Designing a minibinder for a bacterial HNH domain

Let's begin with an asparagine. It sits on a helix of our target, a bacterial HNH domain-containing protein, a small neutral side chain on a face crowded with lysines and arginines. Opposite it lies an acidic minibinder of 78 residues. Every structure we look at, and every gain, loss or tie, is a computational estimate rather than a measurement.

Here is the target: MSTEYSKEQKIASNKYSGIKSRVKKKPGYDLENFWKREEFIKWYIQTEKKCFYCNSTDIEIKSFYERTTSKRKITRGKNLEIDRKEDKEYSEDNCTFICYWCNNAKSDVFFSDEFKSIGLAIGSVIKSNC

And here is the starting binder: SMTLIELLEDVDEVIEGYDGDFEDIDGIVEDYEEDASPEELIKVLKEILKLVEKDYPDDPEYVEAVKKMVEEKIKELQ

Predicted complex (target, then binder):
Amino acid sequence: MSTEYSKEQKIASNKYSGIKSRVKKKPGYDLENFWKREEFIKWYIQTEKKCFYCNSTDIEIKSFYERTTSKRKITRGKNLEIDRKEDKEYSEDNCTFICYWCNNAKSDVFFSDEFKSIGLAIGSVIKSNC
Amino acid sequence: SMTLIELLEDVDEVIEGYDGDFEDIDGIVEDYEEDASPEELIKVLKEILKLVEKDYPDDPEYVEAVKKMVEEKIKELQ
Repeated sequence: MSTEYSKEQKIASNKYSGIKSRVKKKPGYDLENFWKREEFIKWYIQTEKKCFYCNSTDIEIKSFYERTTSKRKITRGKNLEIDRKEDKEYSEDNCTFICYWCNNAKSDVFFSDEFKSIGLAIGSVIKSNC
Repeated sequence: SMTLIELLEDVDEVIEGYDGDFEDIDGIVEDYEEDASPEELIKVLKEILKLVEKDYPDDPEYVEAVKKMVEEKIKELQ
């Protein structure tokens, strides 16, 4: 299986494995509404690598991470994460790339649409500190 | 075996491309659990820890996170 994938496809496939594992561990989750590996790989490769809410690119996030002196900067924040916009299926329509700081601030408190303006403010700060 | 070689290649790709997202390693191991014996998986888990210790000598928090994951998974396989 992995020997038939390009390097970029292999990276996406491994990311899928991690996401699937984390979701399987959540109480009550039903994998029938979870995208298939090939659907994820296609989406991952085709999708621009920047935060959906703050619009920070992968490079900007890494630069901000390296300048931050936060005690919470230990295992998260260096890379874009992938998560659902709303509490429903894992799919092309409901998943996006998101930086740790937007993901942490949005939590399960805000709807995706109402978080957009908050995300832009976070992005202004991230980009000012690059 | 070929299965173990593929598993190590997938894990090595994650280790090379990622600081701190060790949870992808856990998912990759889970993908291979049906194709490998517990003894084979334990051997690979120990090799994974060696690779992380070698490649991240200056990141003890990451190494400790991987070590904890490896130890927990070995317990489940025994």

That asparagine is the target's N14, and the binder's D10, V14 and I28 gather around it. Nearby, the target offers positive charge at K10, K15, R22, K24, K25 and R37, and a loop running through T75, K78 and N79. The binder meets this site mainly with its first two helices and the loop between them. We compare each mutant with the running best, which for now is the starting design.

If we edit the binder by V14I, it is predicted to bind the target much less strongly. This valine, on the first helix, rests against the target's N14. Isoleucine adds just one carbon, yet the mutant has no reliable placement on the target. Perhaps there is no room for more, though without a trustworthy structure that remains an inference.

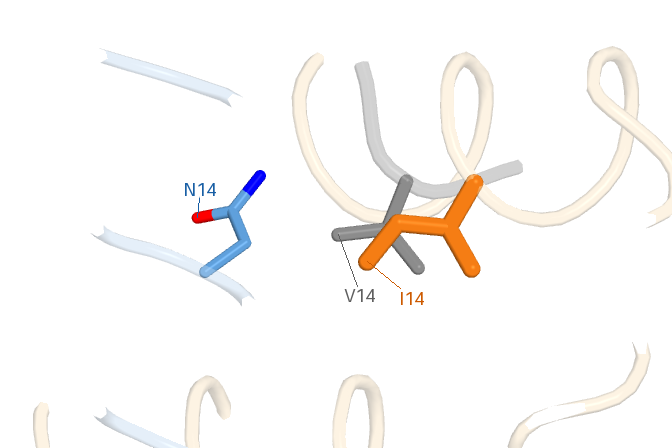
V14I beside the target's N14, with the old side chain in gray, the new one in orange and target residues in blue. Here and below, any dashes link polar atoms that lie close in one sampled model; the discussion ignores those that don't recur across predictions.

I28Q makes predicted binding far weaker. The isoleucine leans on the target's N14 from the binder's second helix. Glutamine might seem a natural hydrogen-bonding partner for an asparagine, but no convincing complex emerges. A compact, nonpolar surface may suit this spot better than a flexible amide.

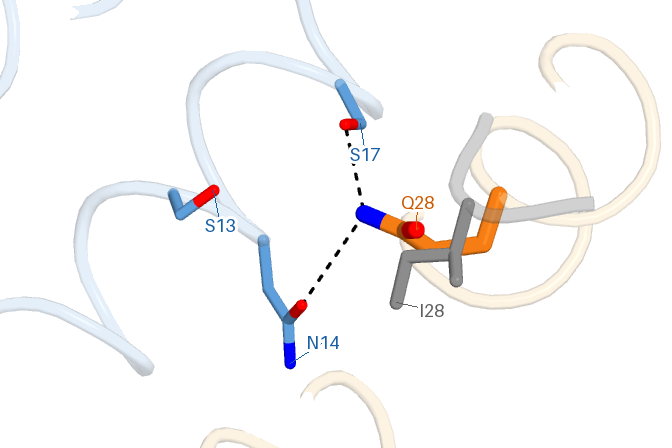
I28Q with the target's S13, N14 and S17.

If I28V and A36L are engineered in together, the target is expected to find the binder a tighter partner. The smaller valine still touches the target's N14, while loop position 36 makes no lasting contact as either alanine or leucine. The binder settles a little differently: its E13 gains a hydrogen bond to N14, Y18 gains a backbone hydrogen bond to N79, and D19 trades the target's K78 for K15, while D10 loses its backbone hydrogen bond to N14. We cannot divide the credit between the changes, and both pass into the new running best.

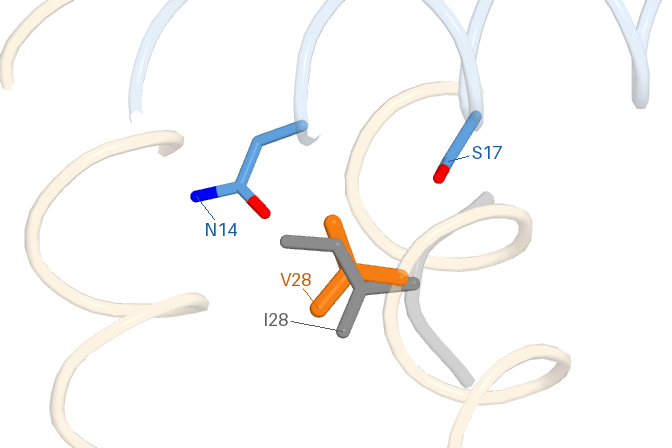
I28V with the target's N14 and S17.

Edited by D21L and G27H, the binder is predicted to hold the target much less strongly. D21, in the loop, forms salt bridges with the target's K15 and R22, and G27, on the second helix, just grazes S17, G18 and S21. We have removed a charge and put a ring where the helices come close. Either could explain why the mutant finds no dependable fit.

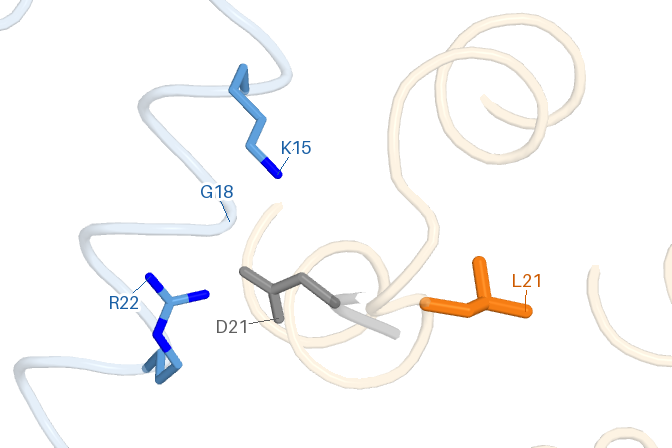
D21L near the target's K15, G18 and R22, with the mutant laid onto the earlier design's pose.

E30S makes computed binding about the same. The glutamate, on the second helix, has a salt bridge to the target's K24, and the short serine keeps no regular contact. Meanwhile the binder's E23 picks up a salt bridge to K25, which may compensate. The link to K24 looks dispensable here, but with nothing gained overall, the running best keeps E30.

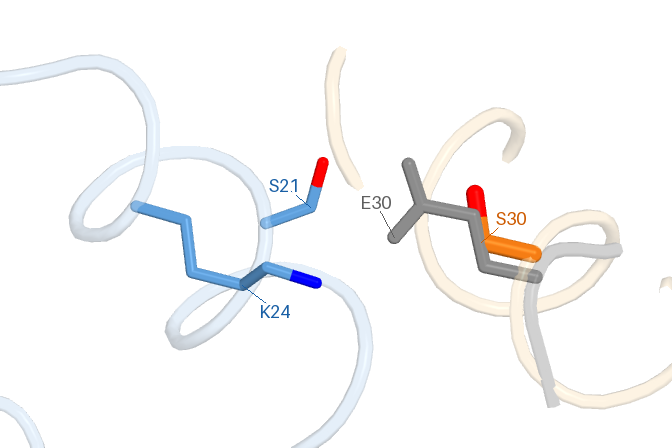
E30S with the target's S21 and K24.

Put in D24Y and V28H, and the model has the target finding a far looser partner. On the second helix, D24 pairs with the target's K15 and lies against G18, while V28 touches N14. Now both carry rings, and no credible arrangement is found. Crowding and the loss of a charge are both plausible causes.

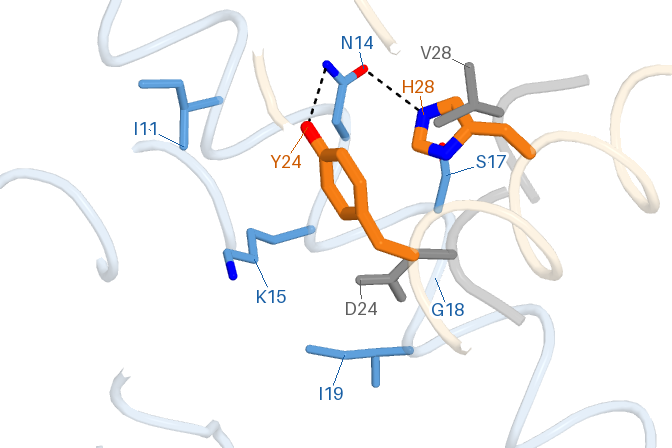
D24Y and V28H with the target's I11, N14, K15, S17, G18 and I19.

If we change the binder by D31Y, we expect it to bind much less strongly. This second-helix aspartate accepts a hydrogen bond from the target's S17 and forms a salt bridge with R37. Tyrosine can hydrogen-bond too, but it is neutral and much larger, and the modelled complex becomes unreliable. A short acid seems well matched to these neighbors.

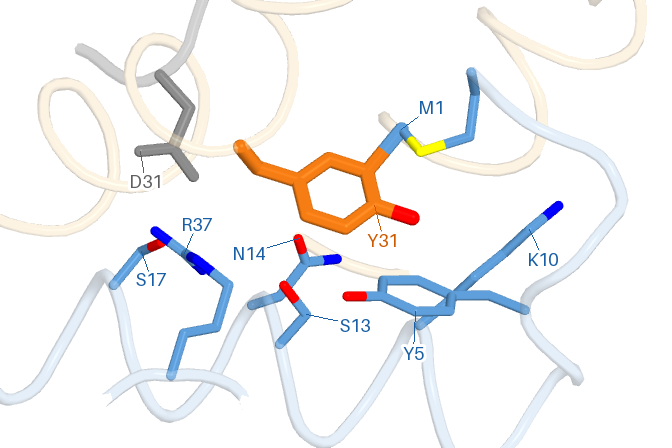
D31Y with the target's M1, Y5, K10, S13, N14, S17 and R37.

Y18N with G27Y makes modelled binding far weaker, leaving no placement we can trust. The binder's Y18, in the loop, has a backbone hydrogen bond to the target's N79, which need not depend on a tyrosine side chain. G27 sits close to the target's S17, G18 and S21. This is another setback involving a ring at 27, so I suspect a lack of space, although neither ring is tested alone.

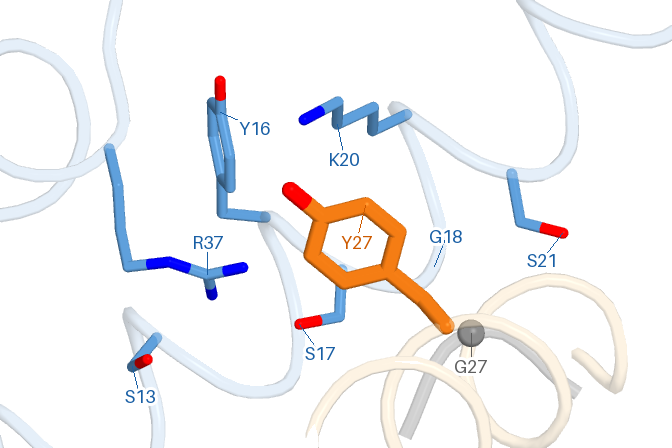
G27Y among the target's S13, Y16, S17, G18, K20, S21 and R37, with the mutant laid onto the earlier design's pose.

With D19Y and D21S engineered in, the target is predicted to find an essentially unchanged partner. These loop aspartates give up their salt bridges, D19 to the target's K15 and D21 to K15 and R22. The tyrosine only brushes N79, and the serine holds on to nothing. But the binder repositions, its E23 pairing with R22 and its E30 hydrogen-bonding to S21, which may offset the losses. So the loop's charges are not strictly required. We keep the running best as it is.

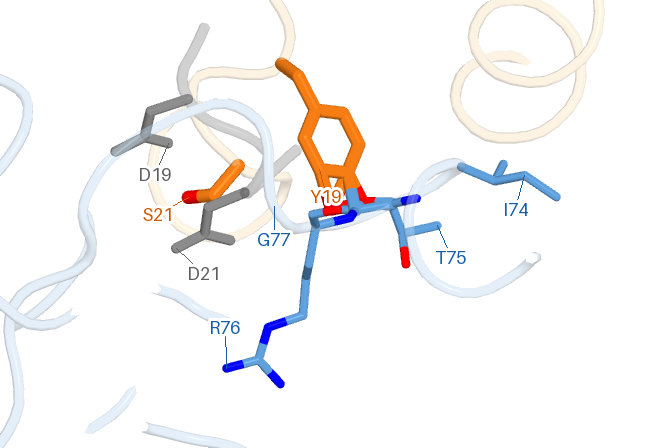
D19Y and D21S with the target's I74, T75, R76 and G77, the old binder laid onto the new pose.

If the binder is edited by D19W alone, it is predicted to bind less strongly. The aspartate pairs with the target's K15 and touches E81, whereas the tryptophan lies against N79. The binder moves, and its D21 loses K15 as well. Since the previous mutant tolerates losing those same salt bridges, charge cannot be the whole story; the larger ring may favor a poorer fit.

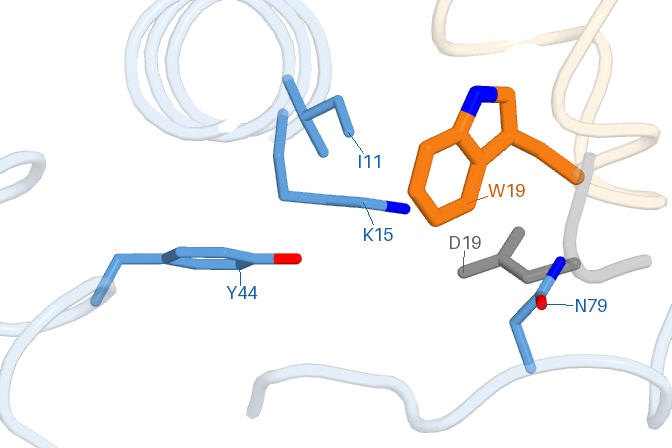
D19W with the target's I11, K15, Y44 and N79, the old binder laid onto the new pose.

D19E together with V28S makes predicted binding much weaker, with no clear way of sitting on the target. Glutamate retains the charge that pairs with the target's K15, at greater length. Serine removes the nonpolar surface that V28 presents to N14. After I28Q, the serine is a natural suspect, but this mutant does not separate the changes.

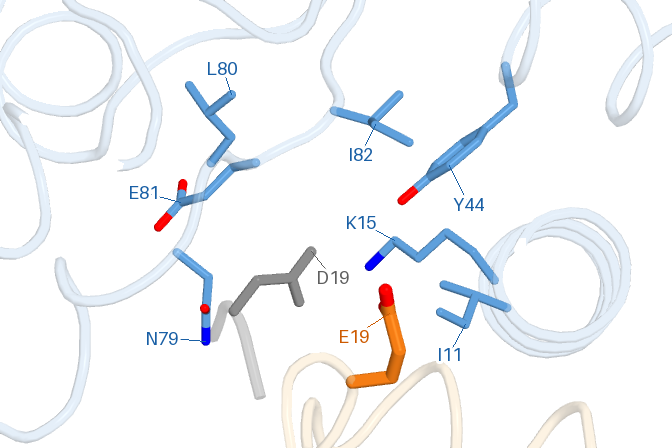
D19E near the target's I11, K15, Y44, N79, L80, E81 and I82, with the mutant laid onto the earlier design's pose.

If D21L and D24E are built in, the target is expected to find the binder a far looser partner. Both aspartates pair with the target's K15; D21 also engages R22, and D24 touches G18. One acid becomes nonpolar, the other grows longer, and the model cannot settle on a complex. From this mutant alone we cannot say which is responsible.

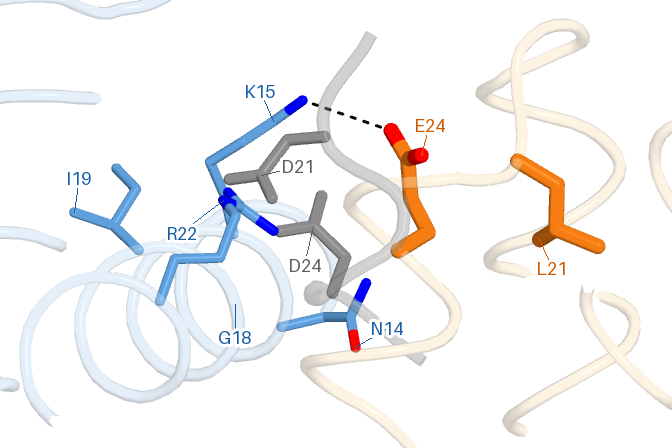
D24E and D21L with the target's N14, K15, G18, I19 and R22.

Edit the binder by E30Q, and it is computed to bind much less strongly. Glutamine keeps the shape of glutamate but lacks the charge for a salt bridge to the target's K24, and no reliable complex results. Yet serine loses that same salt bridge at no evident cost. The contacts do not explain the difference.

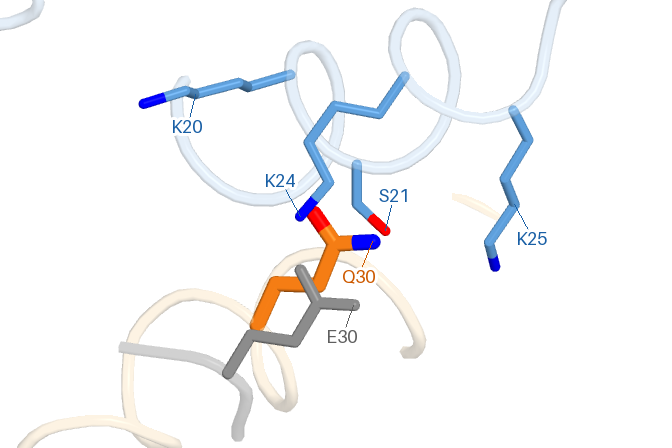
E30Q near the target's K20, S21, K24 and K25, with the mutant laid onto the earlier design's pose.

D31P makes expected binding far weaker, again without a convincing placement. Proline cannot reproduce the aspartate's hydrogen bond to the target's S17 or its salt bridge to R37, and it tends to disrupt helices. Tyrosine and proline are very different replacements, so their shared result suggests that the aspartate's own interactions matter.

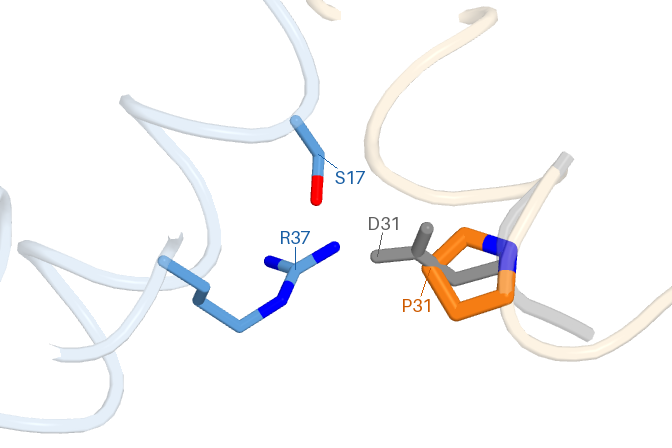
D31P near the target's S17 and R37, with the mutant laid onto the earlier design's pose.

If D24E is engineered in by itself, the target is predicted to find a tighter partner. The glutamate keeps the salt bridge to the target's K15 and, in place of touching G18, lies along N14 and K15. Its extra carbon seems to add close contact while preserving the charge. Elsewhere, the binder's D21 lets go of K15, and E23 pairs with K25. This becomes the running best. It also points to D21L as the trouble in the earlier pairing, perhaps because leucine, unlike serine, brings nonpolar bulk among charged residues.

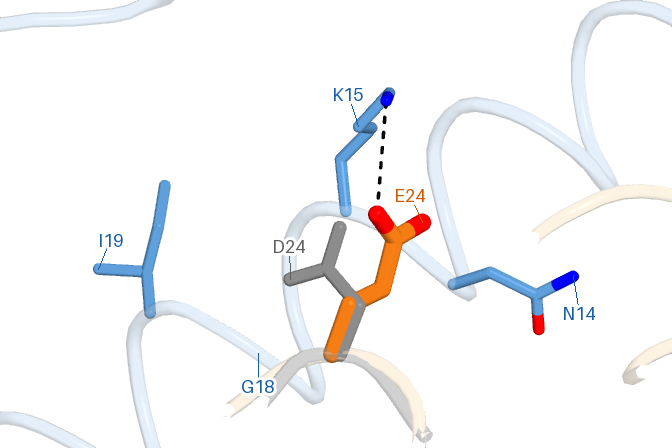
D24E with the target's N14, K15, G18 and I19.

If we now edit the binder by E24G, it is predicted to bind much less strongly. Glycine removes both the salt bridge to the target's K15 and the contact with N14, and it may loosen the second helix too. No dependable complex remains, which fits the idea that this position needs an acidic side chain.

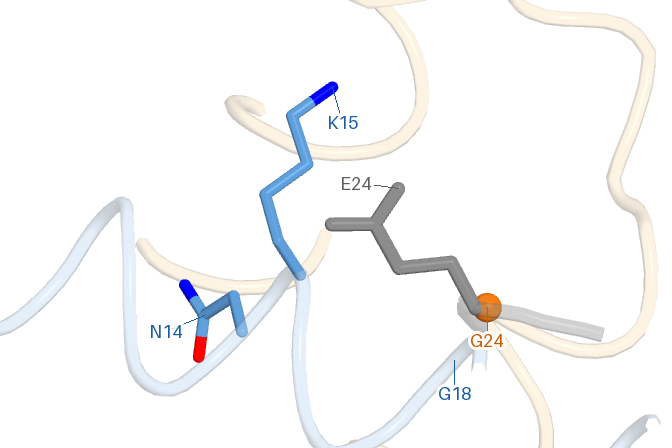
E24G with the target's N14, K15 and G18.

E23D makes computed binding stronger. The glutamate, early in the second helix, touches the target's R22 and K25 but forms a salt bridge only with K25. The aspartate stays against R22 and forms salt bridges with R22 and K25 alike. The shorter side chain appears to hold its charge in a better place between them, and we carry it into the running best.

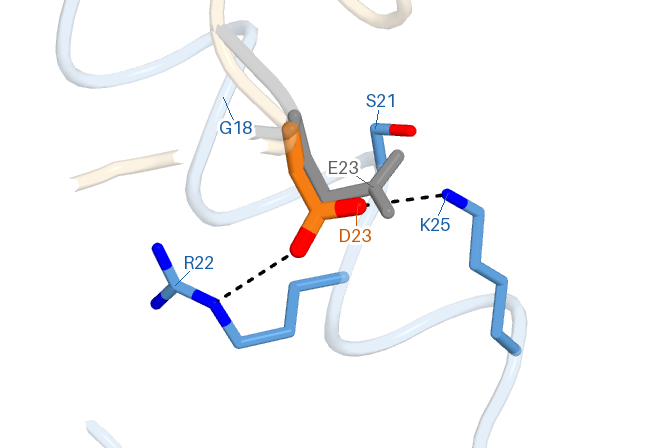
E23D with the target's G18, S21, R22 and K25.

With D10N and E13I engineered into the first helix, the target is expected to find a tighter partner. The binder's D10 has a salt bridge to the target's K10; as asparagine, it instead touches and hydrogen-bonds to N14. Position 13 moves from touching I11 to resting, as isoleucine, against K10, presumably along the lysine's hydrocarbon stem. The binder's E9 takes over the salt bridge to K10. In the loop, Y18 switches its backbone hydrogen bond from N79 to K78, and D19 hydrogen-bonds to N79. The gain belongs to the pair, and we keep both changes.

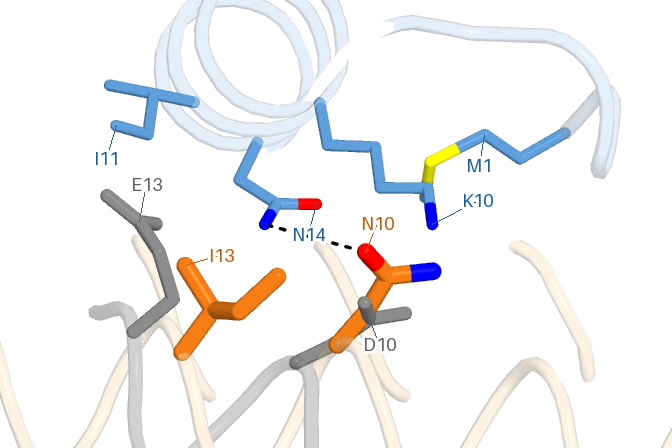
D10N and E13I with the target's M1, K10, I11 and N14.

That brings us to the best design overall, which carries D10N, E13I, E23D, D24E, I28V and A36L. It is predicted to bind far better than the starting design, with a confidently modelled interface.

Here is its sequence: SMTLIELLENVDIVIEGYDGDFDEIDGVVEDYEEDLSPEELIKVLKEILKLVEKDYPDDPEYVEAVKKMVEEKIKELQ

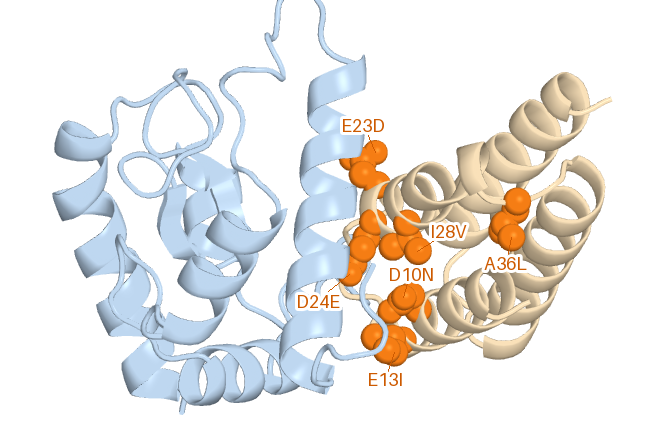
The whole final complex, with the target in pale blue, the binder in pale orange and the side chains that differ from the start as orange spheres.

So what does this target want? Around its N14, the predictions favor a close fit: small nonpolar valines at binder positions 14 and 28, and, as a pair, an asparagine at 10 to hydrogen-bond with N14 and an isoleucine at 13 against K10. Around that center they favor acids of the right length: glutamate at 24 for the target's K15, aspartate at 23 for R22 and K25, and aspartate at 31 for S17 and R37. The binder's E9 and D26 add salt bridges to K10 and K25, though neither is tested. Not every charge is essential, since serine is tolerated at 30, as is tyrosine at 19 together with serine at 21.

The predictions argue against enlarging the binder's V14, stripping the side chain from 24 or replacing D31, and against tryptophan at 19, leucine at 21 and glutamine at 30. Polar residues at 28 and rings at 27 also look risky, though most of that evidence comes from paired changes. Along this helical face, the favored approach is to keep the center compact and tune the reach of each acid, because a single carbon can move predicted binding in either direction.